Side-chain swaps in an antibody Fv modelled against phage protein GP20

The target was the phage minor structural protein GP20 from Acetobacteraceae, possibly a single domain of it: MSETGEEVQDADALRQALKEARAEVETVRREMAGASAKQEKLLRTHEEALDRVRQAGDREVIAAELRAEAIRYGAHNPEDVVRLIDASDVVRDADGRVQGVAEAVERARKDRAYLFGEMSRAGVATGTTAGRSAPRPGGGEPFDARRANGADYEARKWQFLAQG

The starting design was an antibody Fv: VH: QVQLVQSGAEVKETGESLNISCKVSGNSSTNHIISWVRQMPGNGLEWMGRIRAYNSDTNYRPSFQGHVTISADKSTSTAYLQWRSLKASDTAMYYCARIRMNILAGDGWYYSLGIWGQGTMVTVSS VL: EIVMTQSPLTLPVTPGAPASISCRSSQSLVSSNGDTYLDWYLQKPGQSPQLLIYLVSERASGVPDRFSGSGSGTDFTLKISRVEAEDVGVYYCMQSLENSDFGQGTRLEIK

In silico complex, binder last:
């Protein structure tokens, strides 16, 4: 009967439509999984960039705290002390405070006593440039240090050091 | 005193997975940077990569990227070196080392391998 | 990657004599901050490596002053003023400017 032939064609059309709909669902599922994975990668990349900026800021604060503490411990040239300190255990906590500074400087003083002189006393301030920081303009004073100004060295450890 | 204690020797076959560990102990913070170093039998030292434990920031020697995974658990101060599928050429001694840090002028960090673990021998037979 | 080349690869030394080990890098180890990123390590027989010298010339804690490092740019030297029996082992230079690379090692032997 011709009507039976039409019903078969209609059923085949419905089966094909269902098959296409299922394929579409699978395509959308695959696209959603890909988009989700891409978003997670972007979030991780962003978080890593934020950590990198924070680490750079922490570096600057830690160096400043180490320098200040080295001065309190009587460092002849605080920059040389900071450069040579083992900073492995010095960290900046969640409150922004730096931990481990005194311990690191004490260890440096023990291991490299020649870098230090007279220690600044707690609670003894003179109201001048006191402590160990003598304000010598010395625009080029002699040989200090190895030289405070020349040399500042002078950071410039690779030799450059002097006043220059 | 900070010490690095590595997991014990491993005898494996090709195609197996492996995870070896390096625990940092002592009166140190949880902010460790750990390097892994390979020494194949009769050969020198080969730096594999490093990880900063608190954020899992990882750097690999390119030849090891994709073959091994370096990871860390900051809550236990433990770093890991992992293989998904071992090769016979993975037979070696593996060291972990904690970075000794210096702060240099400018934006410089100086990383040296200051404290070393005792090593983990991995033997992979085909 | 920076290729680090050591010489000699084997160094027999009479006890009490000086020793000198050379390390050359395929590119400058000086960073933009002016510092040079070169370490020396010693691996004694049956032991883990240990840090000997960092920043070209700075001795690690506990390292005897008979060890000294020098050099600049691409050429570096480790010297031992008077070799002792305990100095036997393999010496490695390592750069840390870009990731890290070891030299091949120099085996110091007492003859």
């Amino acid at each position: 009967m011709s009507e039976t032939g039409e019903e078969v064609q209609d059923a085949d059309a419905l089966r094909q439509a269902l098959k296409e709909a299922r394929a579409e669902v699978e395509t959308v599922r695959r696209e959603m999984a890909g988009a989700s994975a891409k978003q997670e990668k972007l979030l991780r990349t962003h978080e890593e960039a934020l950590d990198r900026v924070r680490q750079a800021g922490d570096r600057e604060v830690i160096a400043a705290e180490l320098r200040a503490e080295a001065i309190r411990y009587g460092a002849h040239n605080p920059e040389d002390v900071v450069r040579l300190i083992d900073a492995s255990d010095v960290v900046r906590d969640a409150d922004g405070r730096v931990q481990g500074v005194a311990e690191a400087v004490e260890r440096a003083r023990k291991d490299r006593a020649y870098l230090f002189g007279e220690m600044s006393r707690a609670g003894v301030a003179t109201g001048t440039t006191a402590g160990r920081s003598a304000p010598r303009p010395g625009g080029g004073e002699p040989f200090d240090a190895r030289r405070a100004n020349g040399a500042d060295y002078e950071a410039r450890k690779w030799q450059f050091l002097a006043q220059g | 005193q900070v010490q690095l204690v590595q997991s014990g020797a491993e005898v494996k076959e090709t195609g197996e997975s492996l995870n070896i560990s390096c625990k940092v102990s002592g009166n140190s913070s949880t902010n460790h940077i750990i390097s892994w170093v390979r020494q194949m039998p009769g050969n020198g030292l080969e730096w594999m990569g490093r990880i900063r434990a608190y954020n899992s920031d990882t750097n690999y020697r390119p030849s090891f990227q994709g073959h091994v995974t370096i990871s860390a658990d900051k809550s236990t101060s433990t770093a890991y070196l992992q293989w998904r599928s071992l090769k016979a050429s993975d037979t070696a001694m593996y060291y972990c080392a904690r970075i000794r840090m210096n702060i240099l002028a400018g934006d410089g960090w100086y990383y040296s391998l200051g404290i070393w673990g005792q090593g983990t021998m991995v033997t992979v037979s085909s | 990657e920076i290729v680090m080349t050591q010489s000699p690869l084997t160094l027999p030394v009479t006890p009490g004599a000086p020793a000198s080990i050379s390390c050359r890098s395929s590119q400058s180890l000086v960073s933009s901050n002016g510092d040079t990123y070169l370490d020396w390590y010693l691996q004694k027989p049956g032991q883990s490596p240990q840090l000997l010298i960092y920043l070209v010339s700075e001795r690690a804690s506990g390292v005897p002053d008979r060890f000294s490092g020098s050099g600049s740019g691409t050429d570096f030297t480790l010297k031992i003023s008077r070799v002792e029996a305990e100095d036997v082992g393999v010496y490695y230079c390592m750069q840390s400017l870009e990731n890290s690379d070891f030299g091949q090692g120099t085996r110091l032997e007492i003859k």

Residues are numbered sequentially along each chain. All structures and binding effects described here were computed, and none was measured in a laboratory.

In the starting model, CDR-H3 lay along the target's 83–89 stretch, which is mostly loop. VH M101 and N102 hydrogen-bonded to its backbone, VH R98 and R100 paired with target D89 and D86, and VH I103 rested against target I62, A63 and A87. Alongside, VL D35 and E58 formed salt bridges with target R83 and R112, respectively. Each candidate was built from the best design so far, called the baseline, and compared with it.

1. VH D107->N + VL D35->E + VL S61->T gave a better predicted binder and became the baseline. VH N107 kept a backbone hydrogen bond to target R59, giving up a salt bridge to it but also a like-charge approach to target E60. VL E35 still paired with target R83, while VL T61 packed against and hydrogen-bonded to target D111, which serine had only grazed. The pose shifted, and VL Y54 gained a bond to the target L84 backbone. No single swap could be credited.

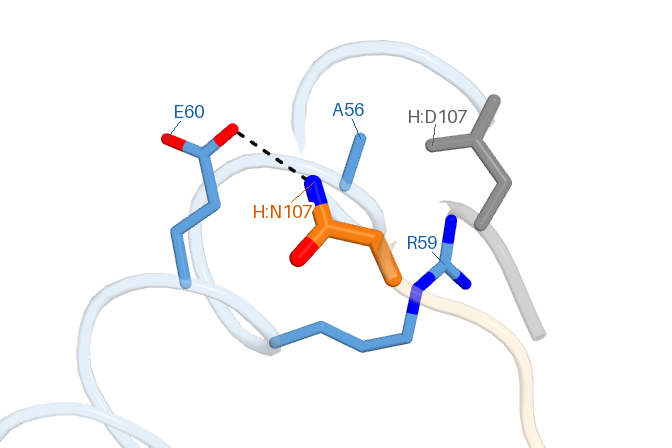
VH D107->N is shown near target A56, R59 and E60, with the old side chain gray, the new one orange and target residues blue. Each close-up shows one of several predicted models, with close polar atoms joined by dashes; the discussion ignores those that don't recur across predictions.

2. With VH S29->T + VH L104->E, computed binding went down sharply. The original residues had only brushed target D89 and R83, respectively, and the candidate yielded no reliable pose. Glutamate might have seemed a natural partner for that arginine, and such slight earlier contacts did not explain the loss.

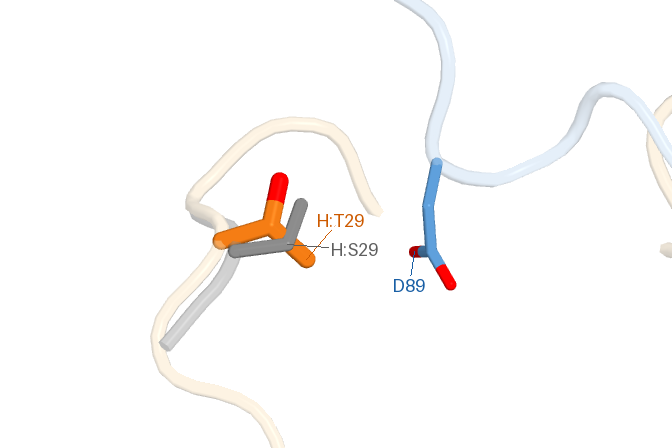
VH S29->T is shown beside target D89.

3. Predicted affinity fell with VH R98->Q + VH M101->L. Neutral glutamine lost the salt bridge to target D89 and found no lasting replacement. Leucine preserved the backbone bonds to target A87 and S88 but stopped packing against S88. Both losses plausibly contributed, although VH L104 settled against target R83 in the shifted pose.

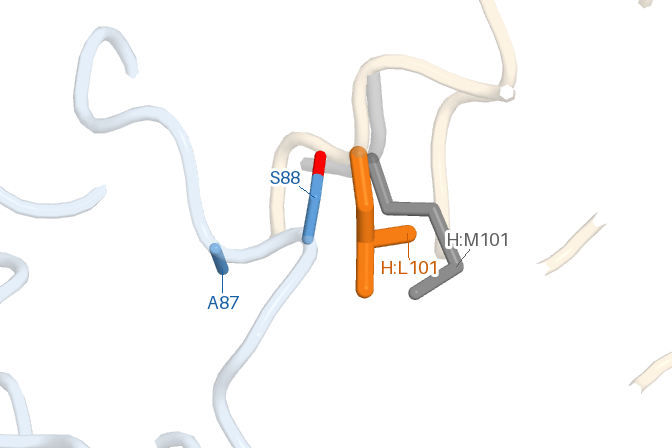
VH M101->L is shown with target A87 and S88.

4. VH R100->K + VL R59->K made a poorer predicted binder, despite conserving both charges. VL K59 retained the backbone bond to target R112. VH K100 still lay against target D86 but lacked the hydrogen bond to the target L84 backbone, suggesting that arginine's longer reach and multiple donors mattered.

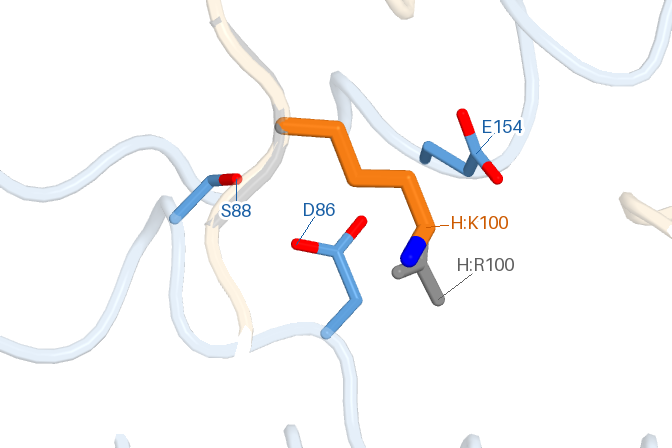
VH R100->K is shown with target D86, S88 and E154.

5. The predicted effect of VH R100->N + VH M101->K was negative. Like lysine before it, asparagine at VH 100 touched target D86 without bonding to L84. VH K101 kept the backbone bonds but lost methionine's packing on target A87 and S88, perhaps because a charged side chain suited that surface less well. The Fv also adopted a different pose.

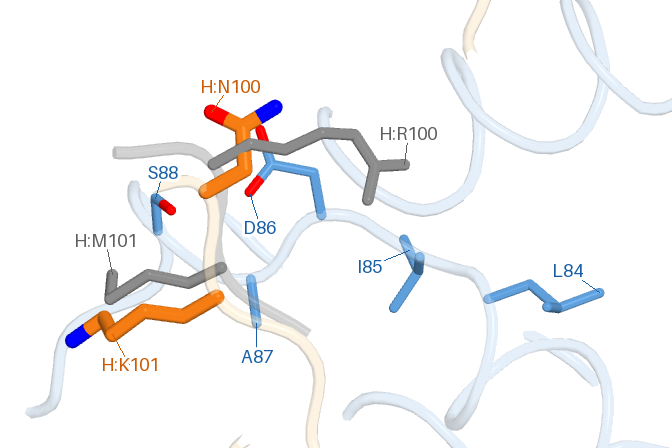
VH R100->N and VH M101->K are shown along target residues L84 to S88.

6. VH S29->Y + VH R98->Y + VH R100->A lowered predicted affinity greatly. The swaps removed both arginines facing target D86 and D89 and put a bulky ring where serine had skimmed D89. Lost charge complementarity was a reasonable explanation, but without a dependable pose it could not be checked.

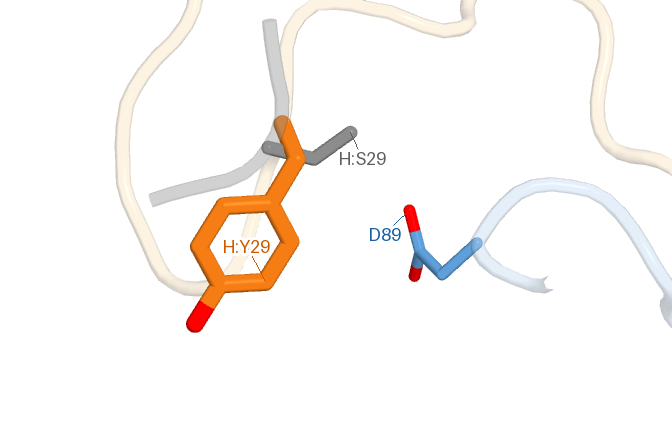
VH S29->Y is shown next to target D89.

7. Computed binding went far down with VH R100->K + VH M101->I + VH L104->F. Lysine again missed the target L84 backbone. Isoleucine held the backbone bonds and the packing on target S88 but lost the packing on A87, possibly because its branched shape fitted less well. Phenylalanine made closer contact with target R83 than leucine had, which did not rescue the combination.

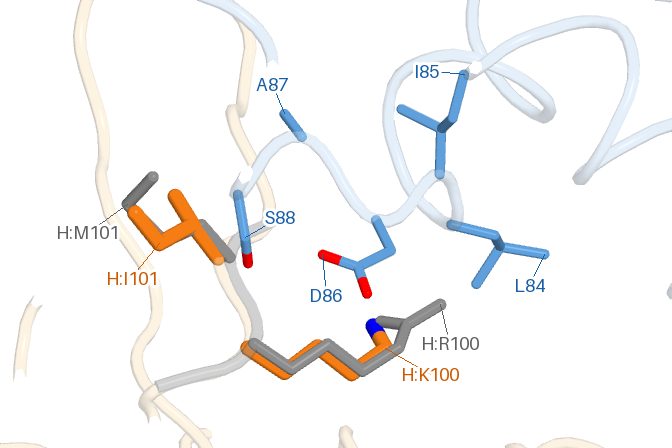
VH R100->K and VH M101->I are shown against target residues L84 to S88.

8. VH Y54->D + VH I103->T was a much poorer predicted binder, and its placement was uncertain. VH Y54 had no persistent target contact in the baseline, whereas VH I103 sat on the nonpolar patch of target I62, A63 and A87. Smaller, polar threonine was therefore the likelier cause, though the added negative charge could not be excluded.

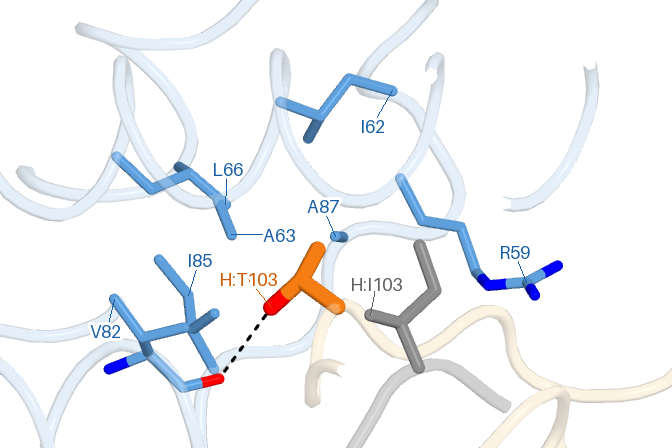
VH I103->T is shown among target R59, I62, A63, L66, V82, I85 and A87.

9. For VH R100->V + VL Y54->R + VL E58->I, the predicted effect was strongly negative, and no credible pose emerged. VH R100 and VL Y54 had both bonded to the target L84 backbone, and the tyrosine also to target R112. VL E58 had formed salt bridges with target R83 and R112. Removing that acid and adding an arginine probably made VL a poor electrostatic match for this basic patch.

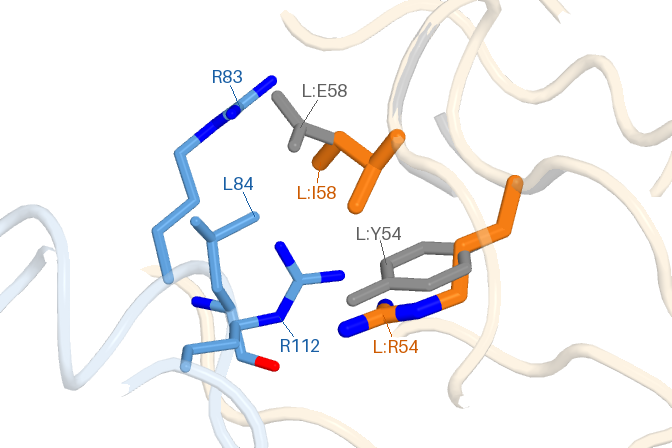
VL Y54->R and VL E58->I are shown with target R83, L84 and R112.

10. VH Y54->R + VH N107->D left predicted affinity essentially unchanged, so the baseline stood. Arginine made only glancing contact with target D58 and R92, where tyrosine had made nothing steady. Aspartate restored the salt bridge to target R59 in place of the backbone bond, and VH I103 gained packing on R59. Unless opposing effects cancelled, either residue was acceptable at VH 107.

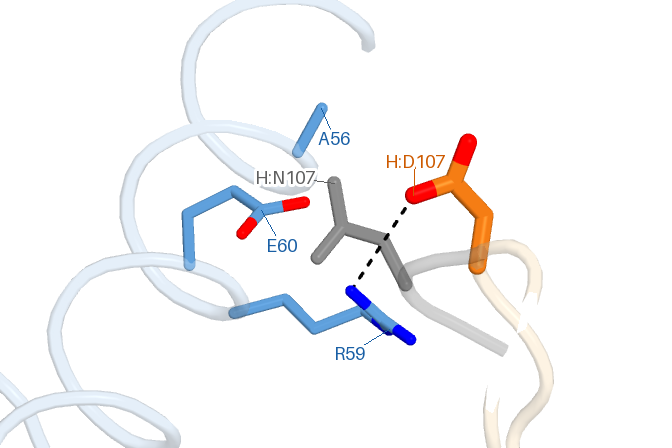
VH N107->D is shown near target A56, R59 and E60.

11. Predicted affinity fell steeply with VH S29->W + VH L104->K + VL R59->P, and the Fv could not be placed with confidence. Tryptophan added bulk where serine had grazed target D89, and lysine brought positive charge near target R83. Proline, which is rigid and lacks an amide hydrogen, might have disturbed the backbone bond from VL 59 to target R112. Any of the three could have been responsible.

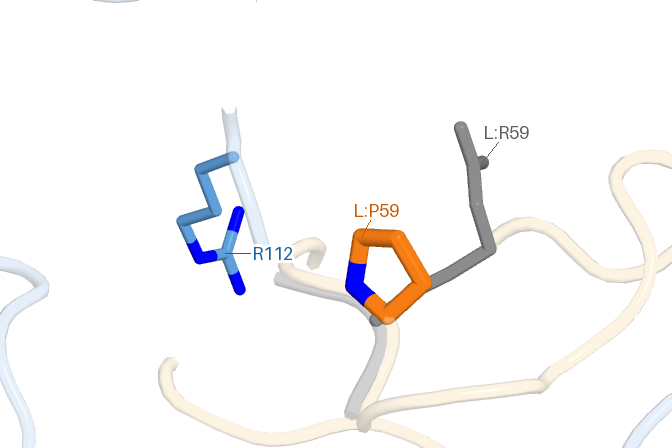
VL R59->P is shown beside target R112.

12. VH R100->K + VL E35->D + VL R59->Q sent computed binding well down. The pose shifted and lysine once more lacked the bond to target L84, while VL D35 and Q59 kept their links to target R83 and R112. The drop exceeded that of candidate 4, which might reflect aspartate's shorter reach, but the contacts did not account for the difference.

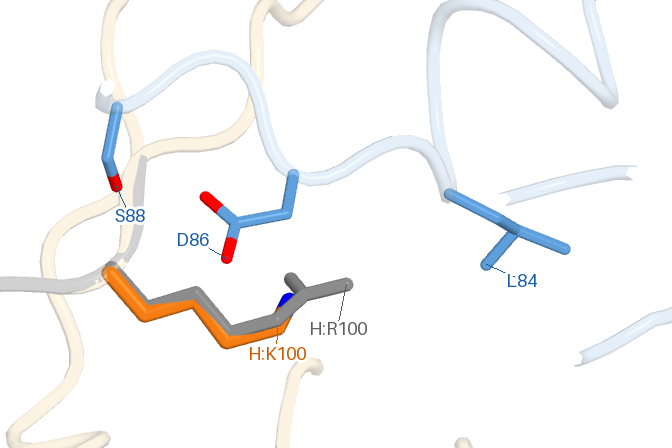
VH R100->K is shown with target L84, D86 and S88.

13. Predicted affinity rose with VH I99->T + VL R59->E, and both swaps entered the baseline. Threonine only skimmed target S88, losing isoleucine's backbone bond. Glutamate kept the backbone bond to target R112 and may have suited that basic neighbourhood, although it formed no salt bridge. As the pose shifted, VH S29 and N31 packed on target D89 and VH I33 on S88, while hydrogen bonds from VH M101 to S88 and VL T61 to D111 disappeared. The gain may have come from this reseating.

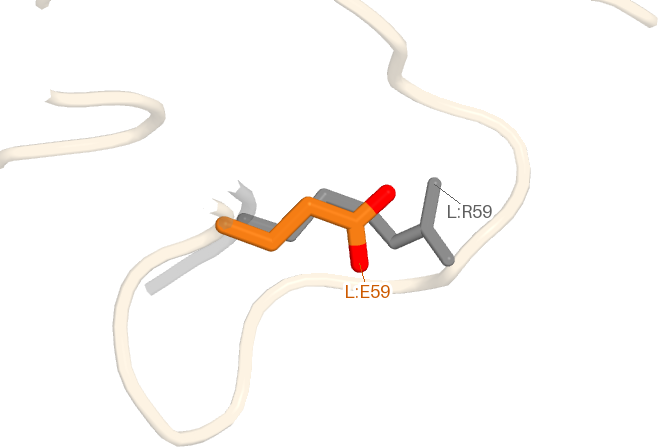
VL R59->E is shown with no target residue close enough to be drawn.

14. VH M101->N + VL T61->S produced a far poorer predicted binder. Short, polar asparagine lost the packing on target A87 and exchanged a backbone bond to D86 for one to S88. VL S61 hydrogen-bonded to target D111, which threonine had hardly reached, but the CDR-H1 packing on target S88 and D89 vanished. The lost packing probably outweighed the new bonds.

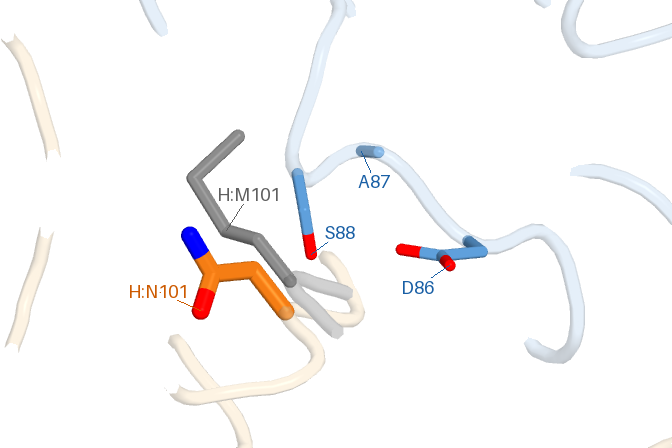
VH M101->N is shown with target D86, A87 and S88.

The best design was candidate 13, carrying VH I99->T + VH D107->N + VL D35->E + VL R59->E + VL S61->T. It was a far better predicted binder than the start, with an interface modelled at moderate confidence. In that model, VH R98 paired with target D86 instead of D89, and framework residues also touched target W158 and Q159.

Its sequence was: VH: QVQLVQSGAEVKETGESLNISCKVSGNSSTNHIISWVRQMPGNGLEWMGRIRAYNSDTNYRPSFQGHVTISADKSTSTAYLQWRSLKASDTAMYYCARTRMNILAGNGWYYSLGIWGQGTMVTVSS VL: EIVMTQSPLTLPVTPGAPASISCRSSQSLVSSNGETYLDWYLQKPGQSPQLLIYLVSEEATGVPDRFSGSGSGTDFTLKISRVEAEDVGVYYCMQSLENSDFGQGTRLEIK

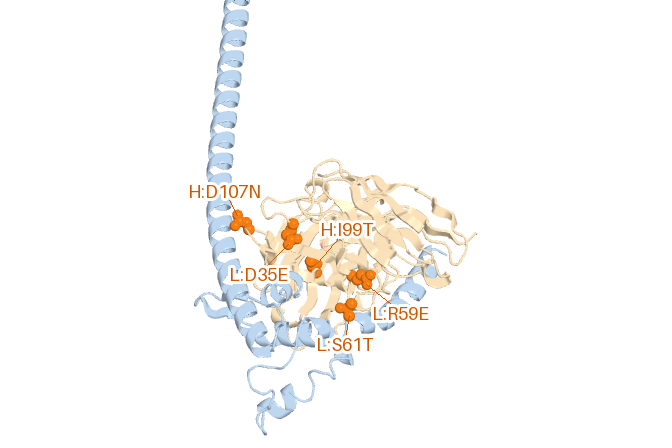
The final complex is shown with the target pale blue, the binder pale orange and the side chains that differ from the start as orange spheres.

The predictions favored a binder that gripped the target's 83–89 stretch through its backbone, as VH M101 and N102 did, and matched the charges on either side. The acidic side called for arginines at VH 98 and 100, the latter also reaching the target L84 backbone. The basic side, target R83 and R112, suited glutamates at VL 35 and 58 and tyrosine at VL 54, with glutamate also accepted at VL 59. Nonpolar packing came from methionine at VH 101, on target A87, and isoleucine at VH 103, on target I62 and A87. VH 54 and 107 appeared more permissive.

Since swaps always came in groups, these preferences remained inferences. The predictions argued against replacing VH R98, R100 or M101, even conservatively, against a polar residue at VH 103, and against making VL more positive near target R83 and R112. Every candidate that altered VH S29 or L104 also fared much worse, so light contact was no assurance that a position was free to change.